# Refining a nanobody against an SCP2 domain: a worked example

The target is an SCP2 domain-containing protein from Desulfuromonadia, and the chain shown may be only one domain of it. SCP2 domains are best known for binding lipids.

Target sequence: MVEKIFATLEQHYQPGCVNEPVTFYFSIGAVKRTVFLQKDACRVELGRTVAEADCVCKMEENFFLKIWNDGYRPGLKDFLSGAIKSNDPQRLKLFLAAFGKGE

The binder is a nanobody, a single antibody domain that usually contacts its target through three loops, CDR1, CDR2 and CDR3. Residues in both chains are numbered sequentially.

Starting binder: QVQLVESGGGLVQSGDSLRLSCTASGRTDLIDLMGWYRQAPGKRRELVADILRSGTIIYADSVKGRFTISRDNTKDTVYLQMNSLKPEDTAVYYCNADLRGSTDDYWGKGTQVTVSS

Predicted starting complex, target first:
């Protein structure tokens, strides 16, 4: 399920969501993906392909699917409990908006 | 937490081979992937090769066909066999581990590889 979402991610990118390149590293259960967002393009690579992604997001597969499929948005309790870990939760919101998963 | 210790770097000539090793200790049960990055002077640290817990292997395009990453799970050790070395492979090579449940990465101190023409 998560693998399929990332396999088709490039096709659903909404250009213009970023002015400068932004890199994401997602670790979602066993699924590891590096995503590059540029003004007019999105690229997804298998695994971790950059030393210092701008945003790192780590969670279990079920939690990601709640966000992606069900519209759940992480709150303070989720970060405190460790259900999701990120160095930049605001960039996760940007990522979701870039693929039509904004509020 | 994990600690990573690299070895095997050195000075070689173009066309030679080297084998790097990286041994992990500590909470190695949390490692989801290990791999090698390299950094040449004045450049960003770049991926060389990763090996995921699943066994999936990822290479940078610049090293495909010349470098081979492998893993010995009984020793928590990852190897990088570097064949057909070129001057542009000159860099400090860093072992990296990505741990489940941590947004921080774990790095070794690095080992110098220098390839003369």
């Amino acid at each position: 399920m998560v693998e399929k979402i990332f396999a088709t991610l490039e096709q659903h990118y909404q250009p213009g969501c970023v002015n400068e390149p932004v890199t994401f590293y997602f670790s979602i259960g066993a699924v590891k993906r590096t995503v590059f967002l540029q003004k007019d393009a999105c690229r997804v690579e298998l695994g971790r392909t950059v030393a210092e992604a701008d945003c790192v997001c780590k969670m279990e597969e079920n939690f990601f699917l709640k966000i992606w499929n069900d519209g759940y948005r992480p709150g303070l309790k989720d970060f405190l409990s460790g259900a999701i870990k990120s160095n930049d939760p605001q960039r996760l919101k940007l990522f979701l908006a870039a693929f039509g998963k904004g509020e | 937490q994990v600690q990573l210790v690299e070895s095997g770097g050195g000075l070689v000539q173009s066309g030679d081979s080297l084998r790097l090793s990286c041994t992990a200790s500590g909470r190695t049960d949390l490692i989801d992937l290990m791999g090698w990055y390299r950094q040449a002077p004045g450049k960003r640290r770049e991926l060389v090769a990763d090996i995921l817990r699943s066994g999936t292997i990822i290479y940078a395009d610049s090293v495909k066909g010349r470098f081979t990453i492998s893993r010995d799970n009984t020793k928590d050790t990852v190897y990088l066999q570097m064949n057909s070395l070129k001057p542009e492979d000159t860099a400090v090579y860093y072992c990296n581990a990505d741990l489940r449940g941590s947004t921080d990465d774990y790095w070794g101190k690095g080992t110098q590889v220098t390839v003369s023409s």

The structures and the effects described here were all computed, not measured.

The site on the target combines strand residues (Y25, S27, K32, L46, V56, K58) with loop residues (A30, G47 to A51, K85 to N87). It is rich in positive charge, from K32, R48, K58 and K85, with small and greasy surfaces between. In the starting model, binder D32 (CDR1) pairs with K32, while D98 and D105 (CDR3) form salt bridges with K58 and R48. L52 and I58 (CDR2) lie against K32 and L46, and T103 (CDR3) sits among V56, K85 and S86. Framework residues Y37, R45, L47 and W107 cover the T49 to A51 stretch.

Each variant below is compared with the parent, the best design up to that point.

## I58Y + T103R

This variant joins I58Y in CDR2 to T103R in CDR3, and it is predicted to bind much more weakly, so the parent stays. In the parent, I58 packs against target L46 and T103 against V56, K85 and S86. The model gives no reliable placement for the variant, so its new contacts cannot be read. Arginine would bring positive charge towards K85, a plausible source of trouble, but the two substitutions cannot be judged separately.

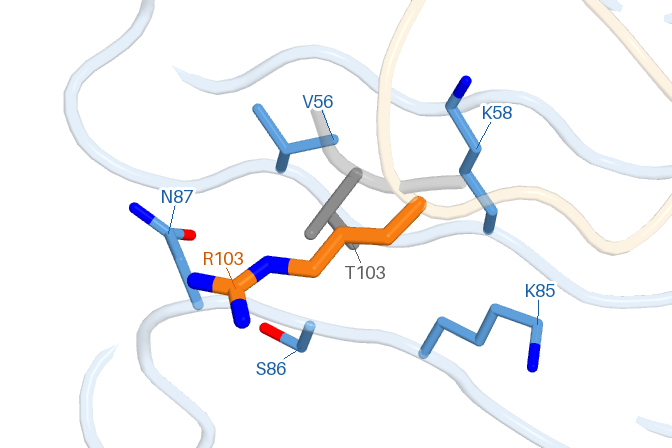
T103R, with the old side chain gray, the new one orange and target residues V56, K58, K85, S86 and N87 blue. Here and below, any dashes link polar atoms that lie close in one sampled model; the discussion ignores those that don't recur across predictions.

## D50P + T103A

Here D50P in CDR2 is paired with T103A in CDR3. The pair is predicted to be very harmful, and the parent is kept. D50 has only a slight contact with target R48, whereas T103 fills a place beside V56, K85 and S86. Alanine is smaller and would probably fill less of that space. Proline also removes a negative charge near R48, and with no dependable model of the complex, the blame cannot be divided.

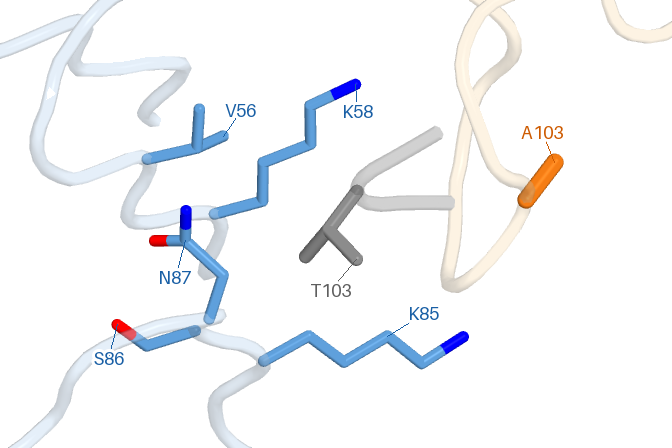
T103A laid onto the earlier design's pose, with target residues V56, K58, K85, S86 and N87.

## L99P

L99P is a single substitution in CDR3, and it is predicted to bind more weakly; the parent is unchanged. L99 matters here through its backbone, which hydrogen-bonds to target K58. Proline has no backbone N–H and restricts the chain, so it may disturb this part of the loop. That remains an inference, since the variant's own pose is uncertain.

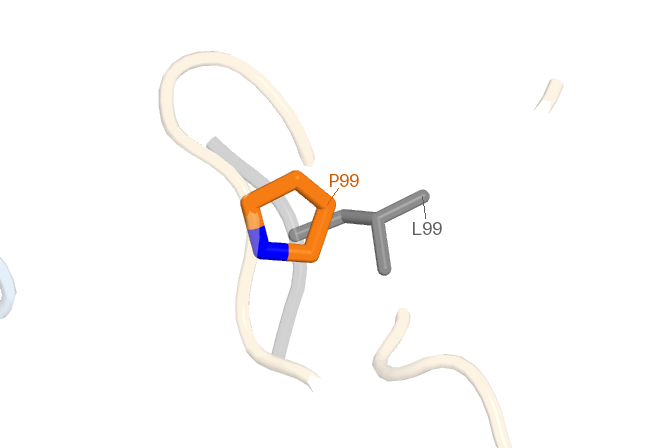
L99P, with no target residue close enough to be drawn.

## L33V

L33V trims a greasy side chain in CDR1. It is predicted to be helpful, and it becomes the new parent. L33 only grazes target Y25 and R48, while V33 packs against K32. The binding pose shifts as well: Y37 gains packing on R48 but gives up its contacts with V50, and D32 keeps its salt bridge with K32 while losing its packing there. The smaller side chain may simply suit this spot better, though the shift makes the cause hard to pin down.

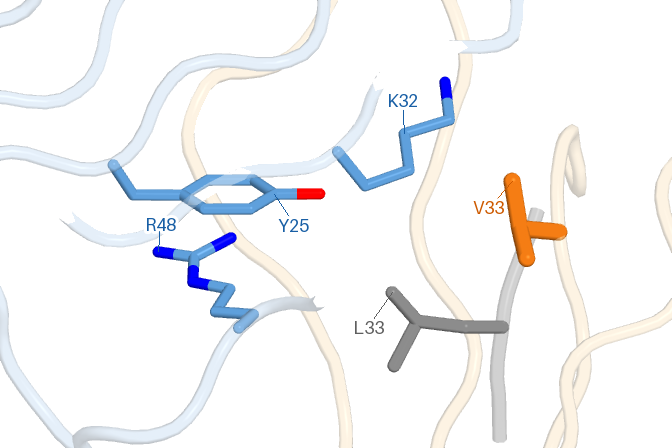
L33V, with target residues Y25, K32 and R48.

## Y59W + D98L

This variant combines Y59W in CDR2 with D98L in CDR3. It is predicted to bind far more weakly, and the parent remains in place. Y59 lies at the edge, just touching target L46. D98 is much more involved, with a hydrogen bond to Y25 and salt bridges with R48 and K58. Leucine cannot form those charged contacts, which probably contributes to the loss, but Y59W was not tested alone and the variant's pose is unreliable.

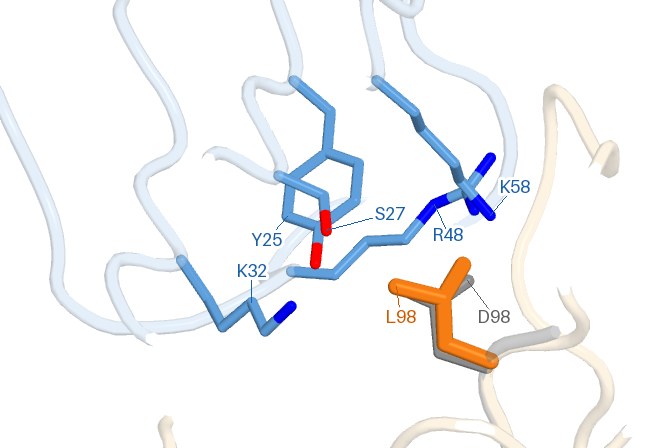
D98L laid onto the earlier design's pose, with target residues Y25, S27, K32, R48 and K58.

## V33W

V33W puts a large aromatic side chain in CDR1, and it is predicted to be harmless, with little change either way. The parent is retained. W33 packs on target A30 as well as K32, but L52 loses its own packing on A30. The salt bridges also rearrange: D32 lets go of K32, while D50 and D98 take it up. The gains and losses seem roughly to cancel.

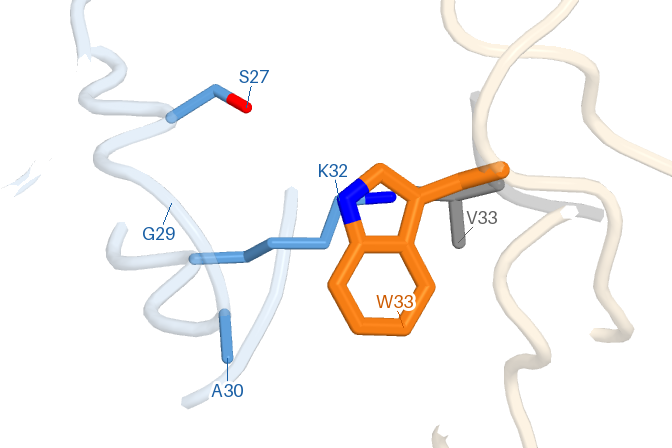
V33W, with target residues S27, G29, A30 and K32.

## D104Y

D104Y exchanges a charged CDR3 residue for an aromatic one, and the variant is predicted to bind more weakly. It is not carried forward. Residue 104 makes only glancing contact with target R48 and K58 before and after. Around it, D98 trades its salt bridge with R48 for one with K32 and gains a hydrogen bond to S27, D105 reaches K58, and D32 loses K32. Removing a negative charge close to two positive residues is a likely part of the cost.

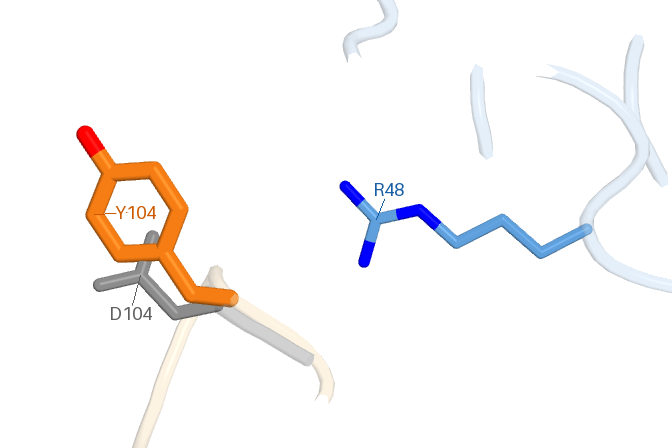
D104Y, with target residue R48.

## L99Y + D105E

Two CDR3 substitutions, L99Y and D105E, are made together, and they are predicted to be very harmful. The parent does not change. In it, the backbone of L99 hydrogen-bonds to target K58, and D105 forms a salt bridge with R48. Glutamate keeps the negative charge of aspartate, so lost charge cannot be the explanation. Both new side chains are larger and may crowd the loop, but no trustworthy pose is available to test that.

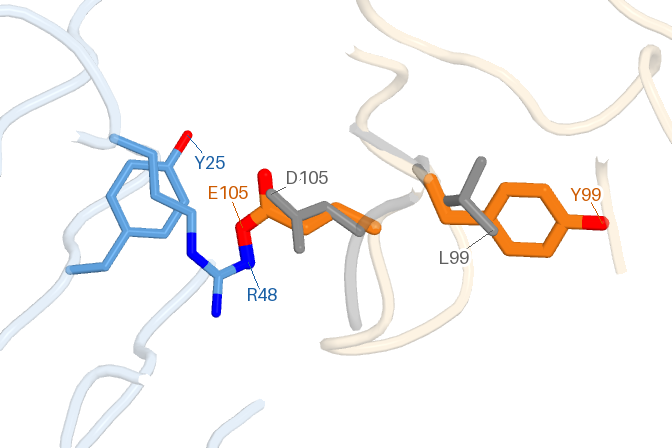
L99Y and D105E, with target residues Y25 and R48.

## D32L + D98Y

This variant replaces two aspartates, D32 in CDR1 with leucine and D98 in CDR3 with tyrosine. It is predicted to bind much more weakly, leaving the parent as it was. D32 forms a salt bridge with target K32; D98 hydrogen-bonds to Y25 and pairs with R48 and K58. Neither replacement carries a negative charge, so the positive cluster probably loses its partners. The model does not place the variant reliably, and the two losses cannot be weighed separately.

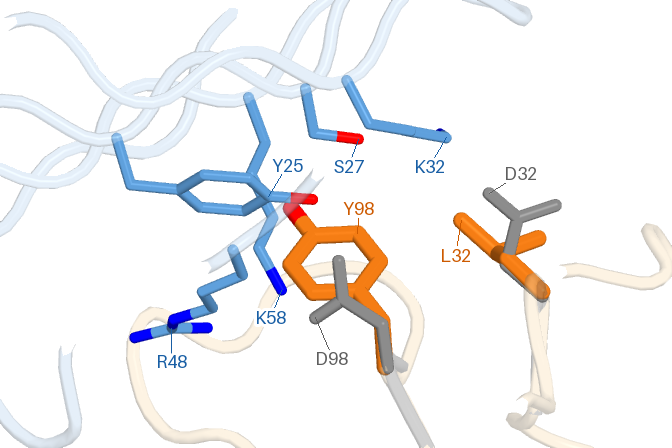
D32L and D98Y laid onto the earlier design's pose, with target residues Y25, S27, K32, R48 and K58.

## S54D + D105L

S54D in CDR2 adds a negative charge, while D105L in CDR3 removes one. Together they are predicted to be helpful, and the variant becomes the parent. Residue 54 has no lasting target contact in either form. D105 gives up its salt bridge with target R48, and L105 packs on E52 instead. The pose shifts: D32 gains a hydrogen bond to S27, V33 packs on R48, and the side chain of Y37 now hydrogen-bonds to R48 itself rather than to its backbone. The contacts do not show which substitution helps, or why.

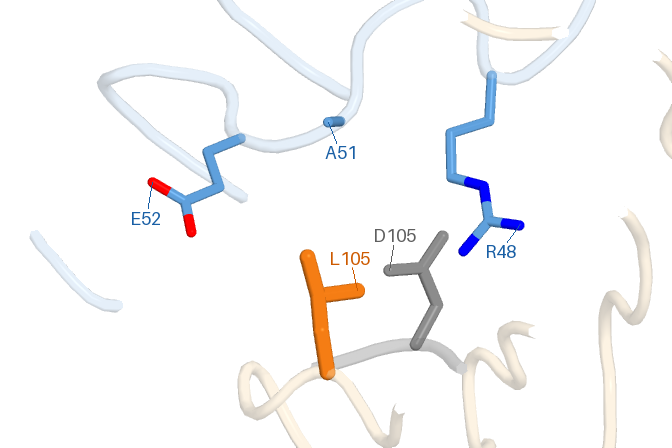
D105L, with target residues R48, A51 and E52.

## G101D

G101D adds a negative charge to CDR3, and it is predicted to be neutral, so the parent stands. Residue 101 lies at the fringe of target K85 in both versions. Opposite charges might be expected to attract, yet no lasting salt bridge appears. D32 and V33 gain packing on K32, and V33 leaves R48, again with no clear net effect.

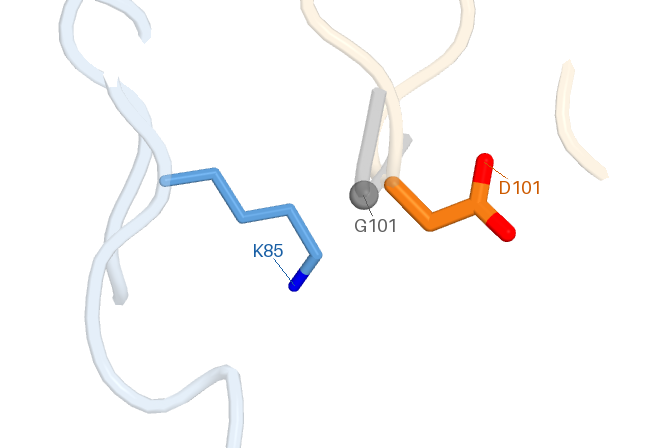
G101D, with target residue K85.

## D98E

D98E lengthens an acidic CDR3 side chain while keeping its charge. It is predicted to bind more weakly, and the parent is kept. At the residue itself, nothing appears lost: E98 keeps the hydrogen bond to target Y25 and the salt bridge with K58, and adds one with R48. Elsewhere, D50 loses its salt bridge with R48 and D32 its hydrogen bond to S27. The longer side chain may upset its neighbors, but the contacts alone do not settle the matter.

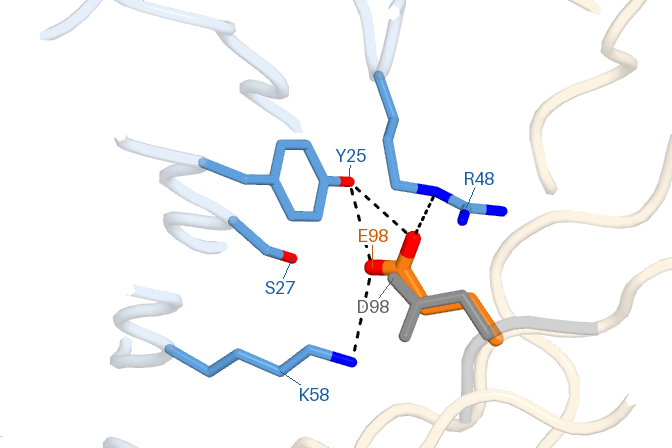
D98E, with target residues Y25, S27, R48 and K58.

## N96D + L99Q

N96D and L99Q both fall in CDR3, and the pair is predicted to be very harmful. The parent goes on unchanged. D96 turns a hydrogen bond with target R48 into a salt bridge, and the backbone of residue 99 keeps its hydrogen bond to K58. The pose shifts, however, and D32 loses both its salt bridge with K32 and its hydrogen bond to S27. Those losses may outweigh the new charge pair, though neither substitution can be singled out.

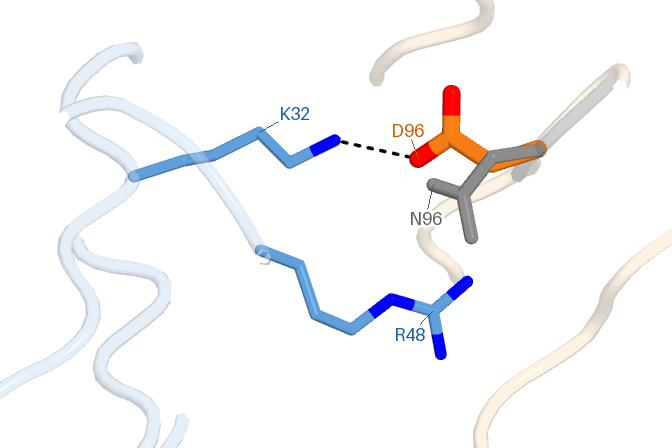
N96D, with the old binder laid onto the new pose and target residues K32 and R48.

## T103F

T103F tests a large aromatic side chain in CDR3. It is predicted to bind far more weakly, and the parent is retained. T103 packs on target V56, K85 and S86; F103 keeps the last two, adds N87 and loses V56. Y37 also loses its contacts with V50. Phenylalanine is probably too bulky for the space that threonine occupies.

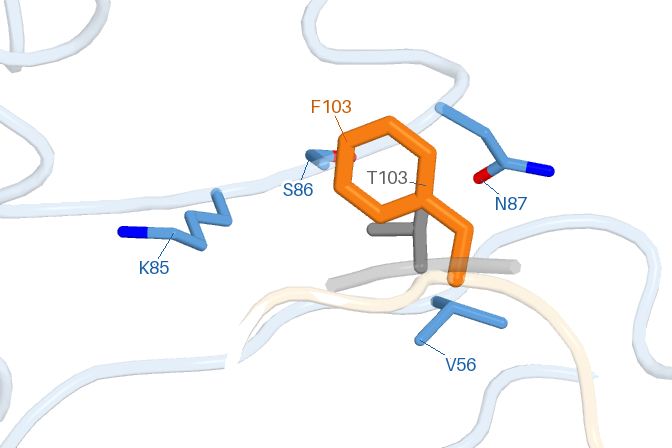
T103F, with target residues V56, K85, S86 and N87.

## S102A

S102A removes a hydroxyl group from CDR3, and it is predicted to make no real difference. The parent remains. The hydrogen bond to target K58 comes from the backbone of residue 102 and survives the substitution, which fits the result. The only other change is that V33 no longer packs on R48.

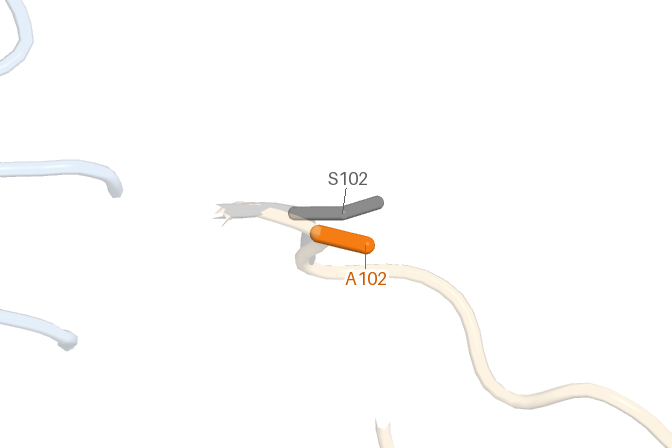
S102A, with no target residue close enough to be drawn.

## L52D

L52D replaces a greasy CDR2 side chain with an acidic one. It is predicted to be harmful and is not carried forward. L52 packs on target K32, whereas D52 makes no lasting contact, despite its opposite charge. I58 also moves from L46 to G47. The lost greasy surface is a likely reason.

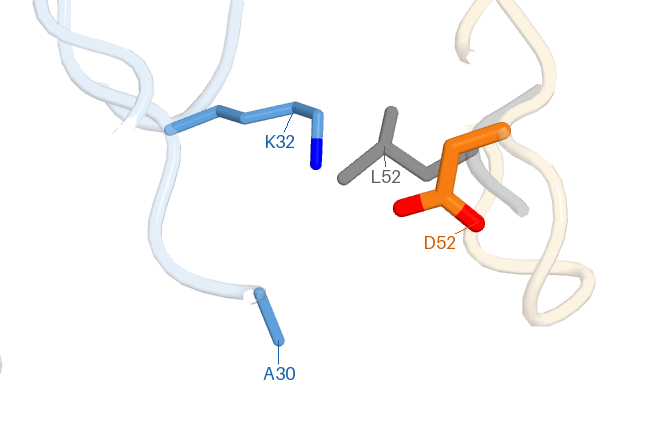
L52D, with target residues A30 and K32.

## D50S + L99G

D50S in CDR2 is combined with L99G in CDR3, and the variant is predicted to bind more weakly, so the parent holds. S50 loses the salt bridge that D50 makes with target R48. G99 keeps the backbone hydrogen bond to K58. The missing charge may explain part of the decline, but the glycine cannot be cleared, because it was never tried alone.

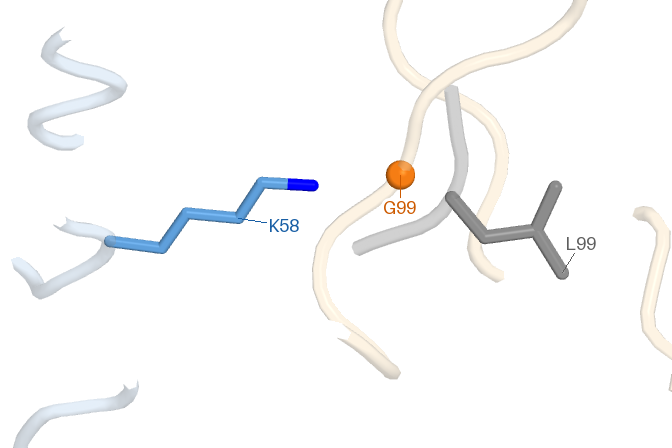
L99G, with target residue K58.

## L52W + S102A

L52W in CDR2 is joined to S102A in CDR3. The variant is predicted to bind more tightly and becomes the parent. W52 packs on target K32, L46 and G47, where L52 reached only K32, and the backbone of A102 still hydrogen-bonds to K58. D98 also regains a salt bridge with R48. Since S102A alone changes little, L52W probably supplies most of the gain, through its larger aromatic surface.

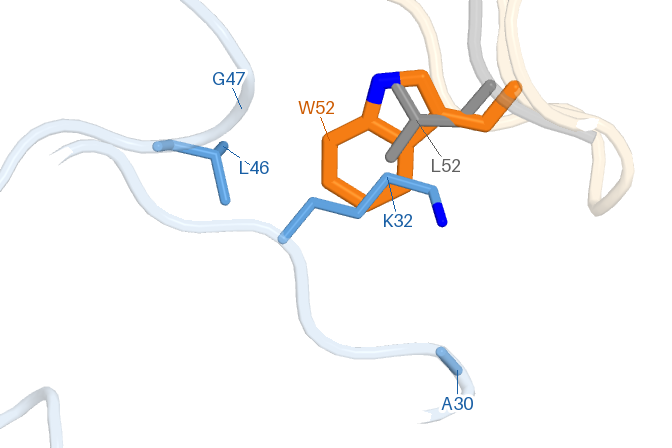
L52W, with target residues A30, K32, L46 and G47.

## The final design

The best design carries L33V, L52W, S54D, S102A and D105L, and is predicted to bind far more tightly than the starting binder.

Final binder: QVQLVESGGGLVQSGDSLRLSCTASGRTDLIDVMGWYRQAPGKRRELVADIWRDGTIIYADSVKGRFTISRDNTKDTVYLQMNSLKPEDTAVYYCNADLRGATDLYWGKGTQVTVSS

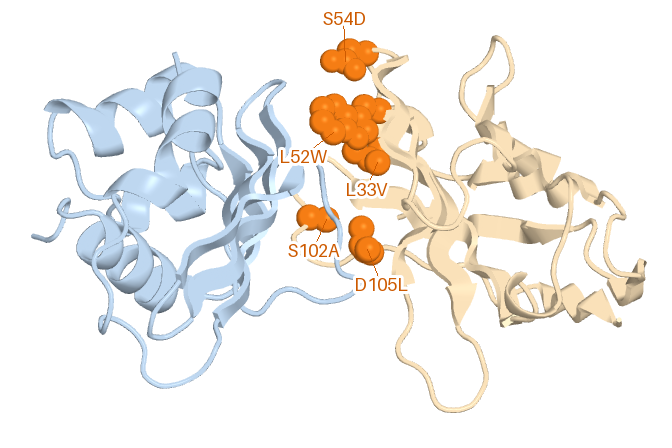
The whole final complex, with the target pale blue, the binder pale orange and the side chains that differ from the start as orange spheres.

## What this target wants from a binder

The predictions favor negative charge facing the target's K32, R48 and K58. D98 is the clearest case: even glutamate is predicted to be worse there, and both uncharged replacements came in variants that fared far worse, though each had a companion substitution. D32 supports the same pattern less certainly, having been changed only alongside D98. Not every acid is needed, since D105L appears in a helpful pair, and added acids at 96 and 101 brought no predicted gain.

At position 52, the predictions favor a broad, greasy side chain over K32, L46 and G47: tryptophan looks best and aspartate poor. Position 33 accepts valine or tryptophan about equally. Position 103 seems to need something close to threonine in size, because phenylalanine alone is predicted to be very harmful, and arginine and alanine both appeared in failing pairs.

The backbones of residues 99 and 102 hydrogen-bond to K58. Proline at 99 is best avoided, and no other replacement there came in a successful variant, while alanine at 102 is tolerated. Framework residues Y37, R45, L47 and W107 were never varied; they cover T49 to A51 in the final model, and keeping them is the cautious choice.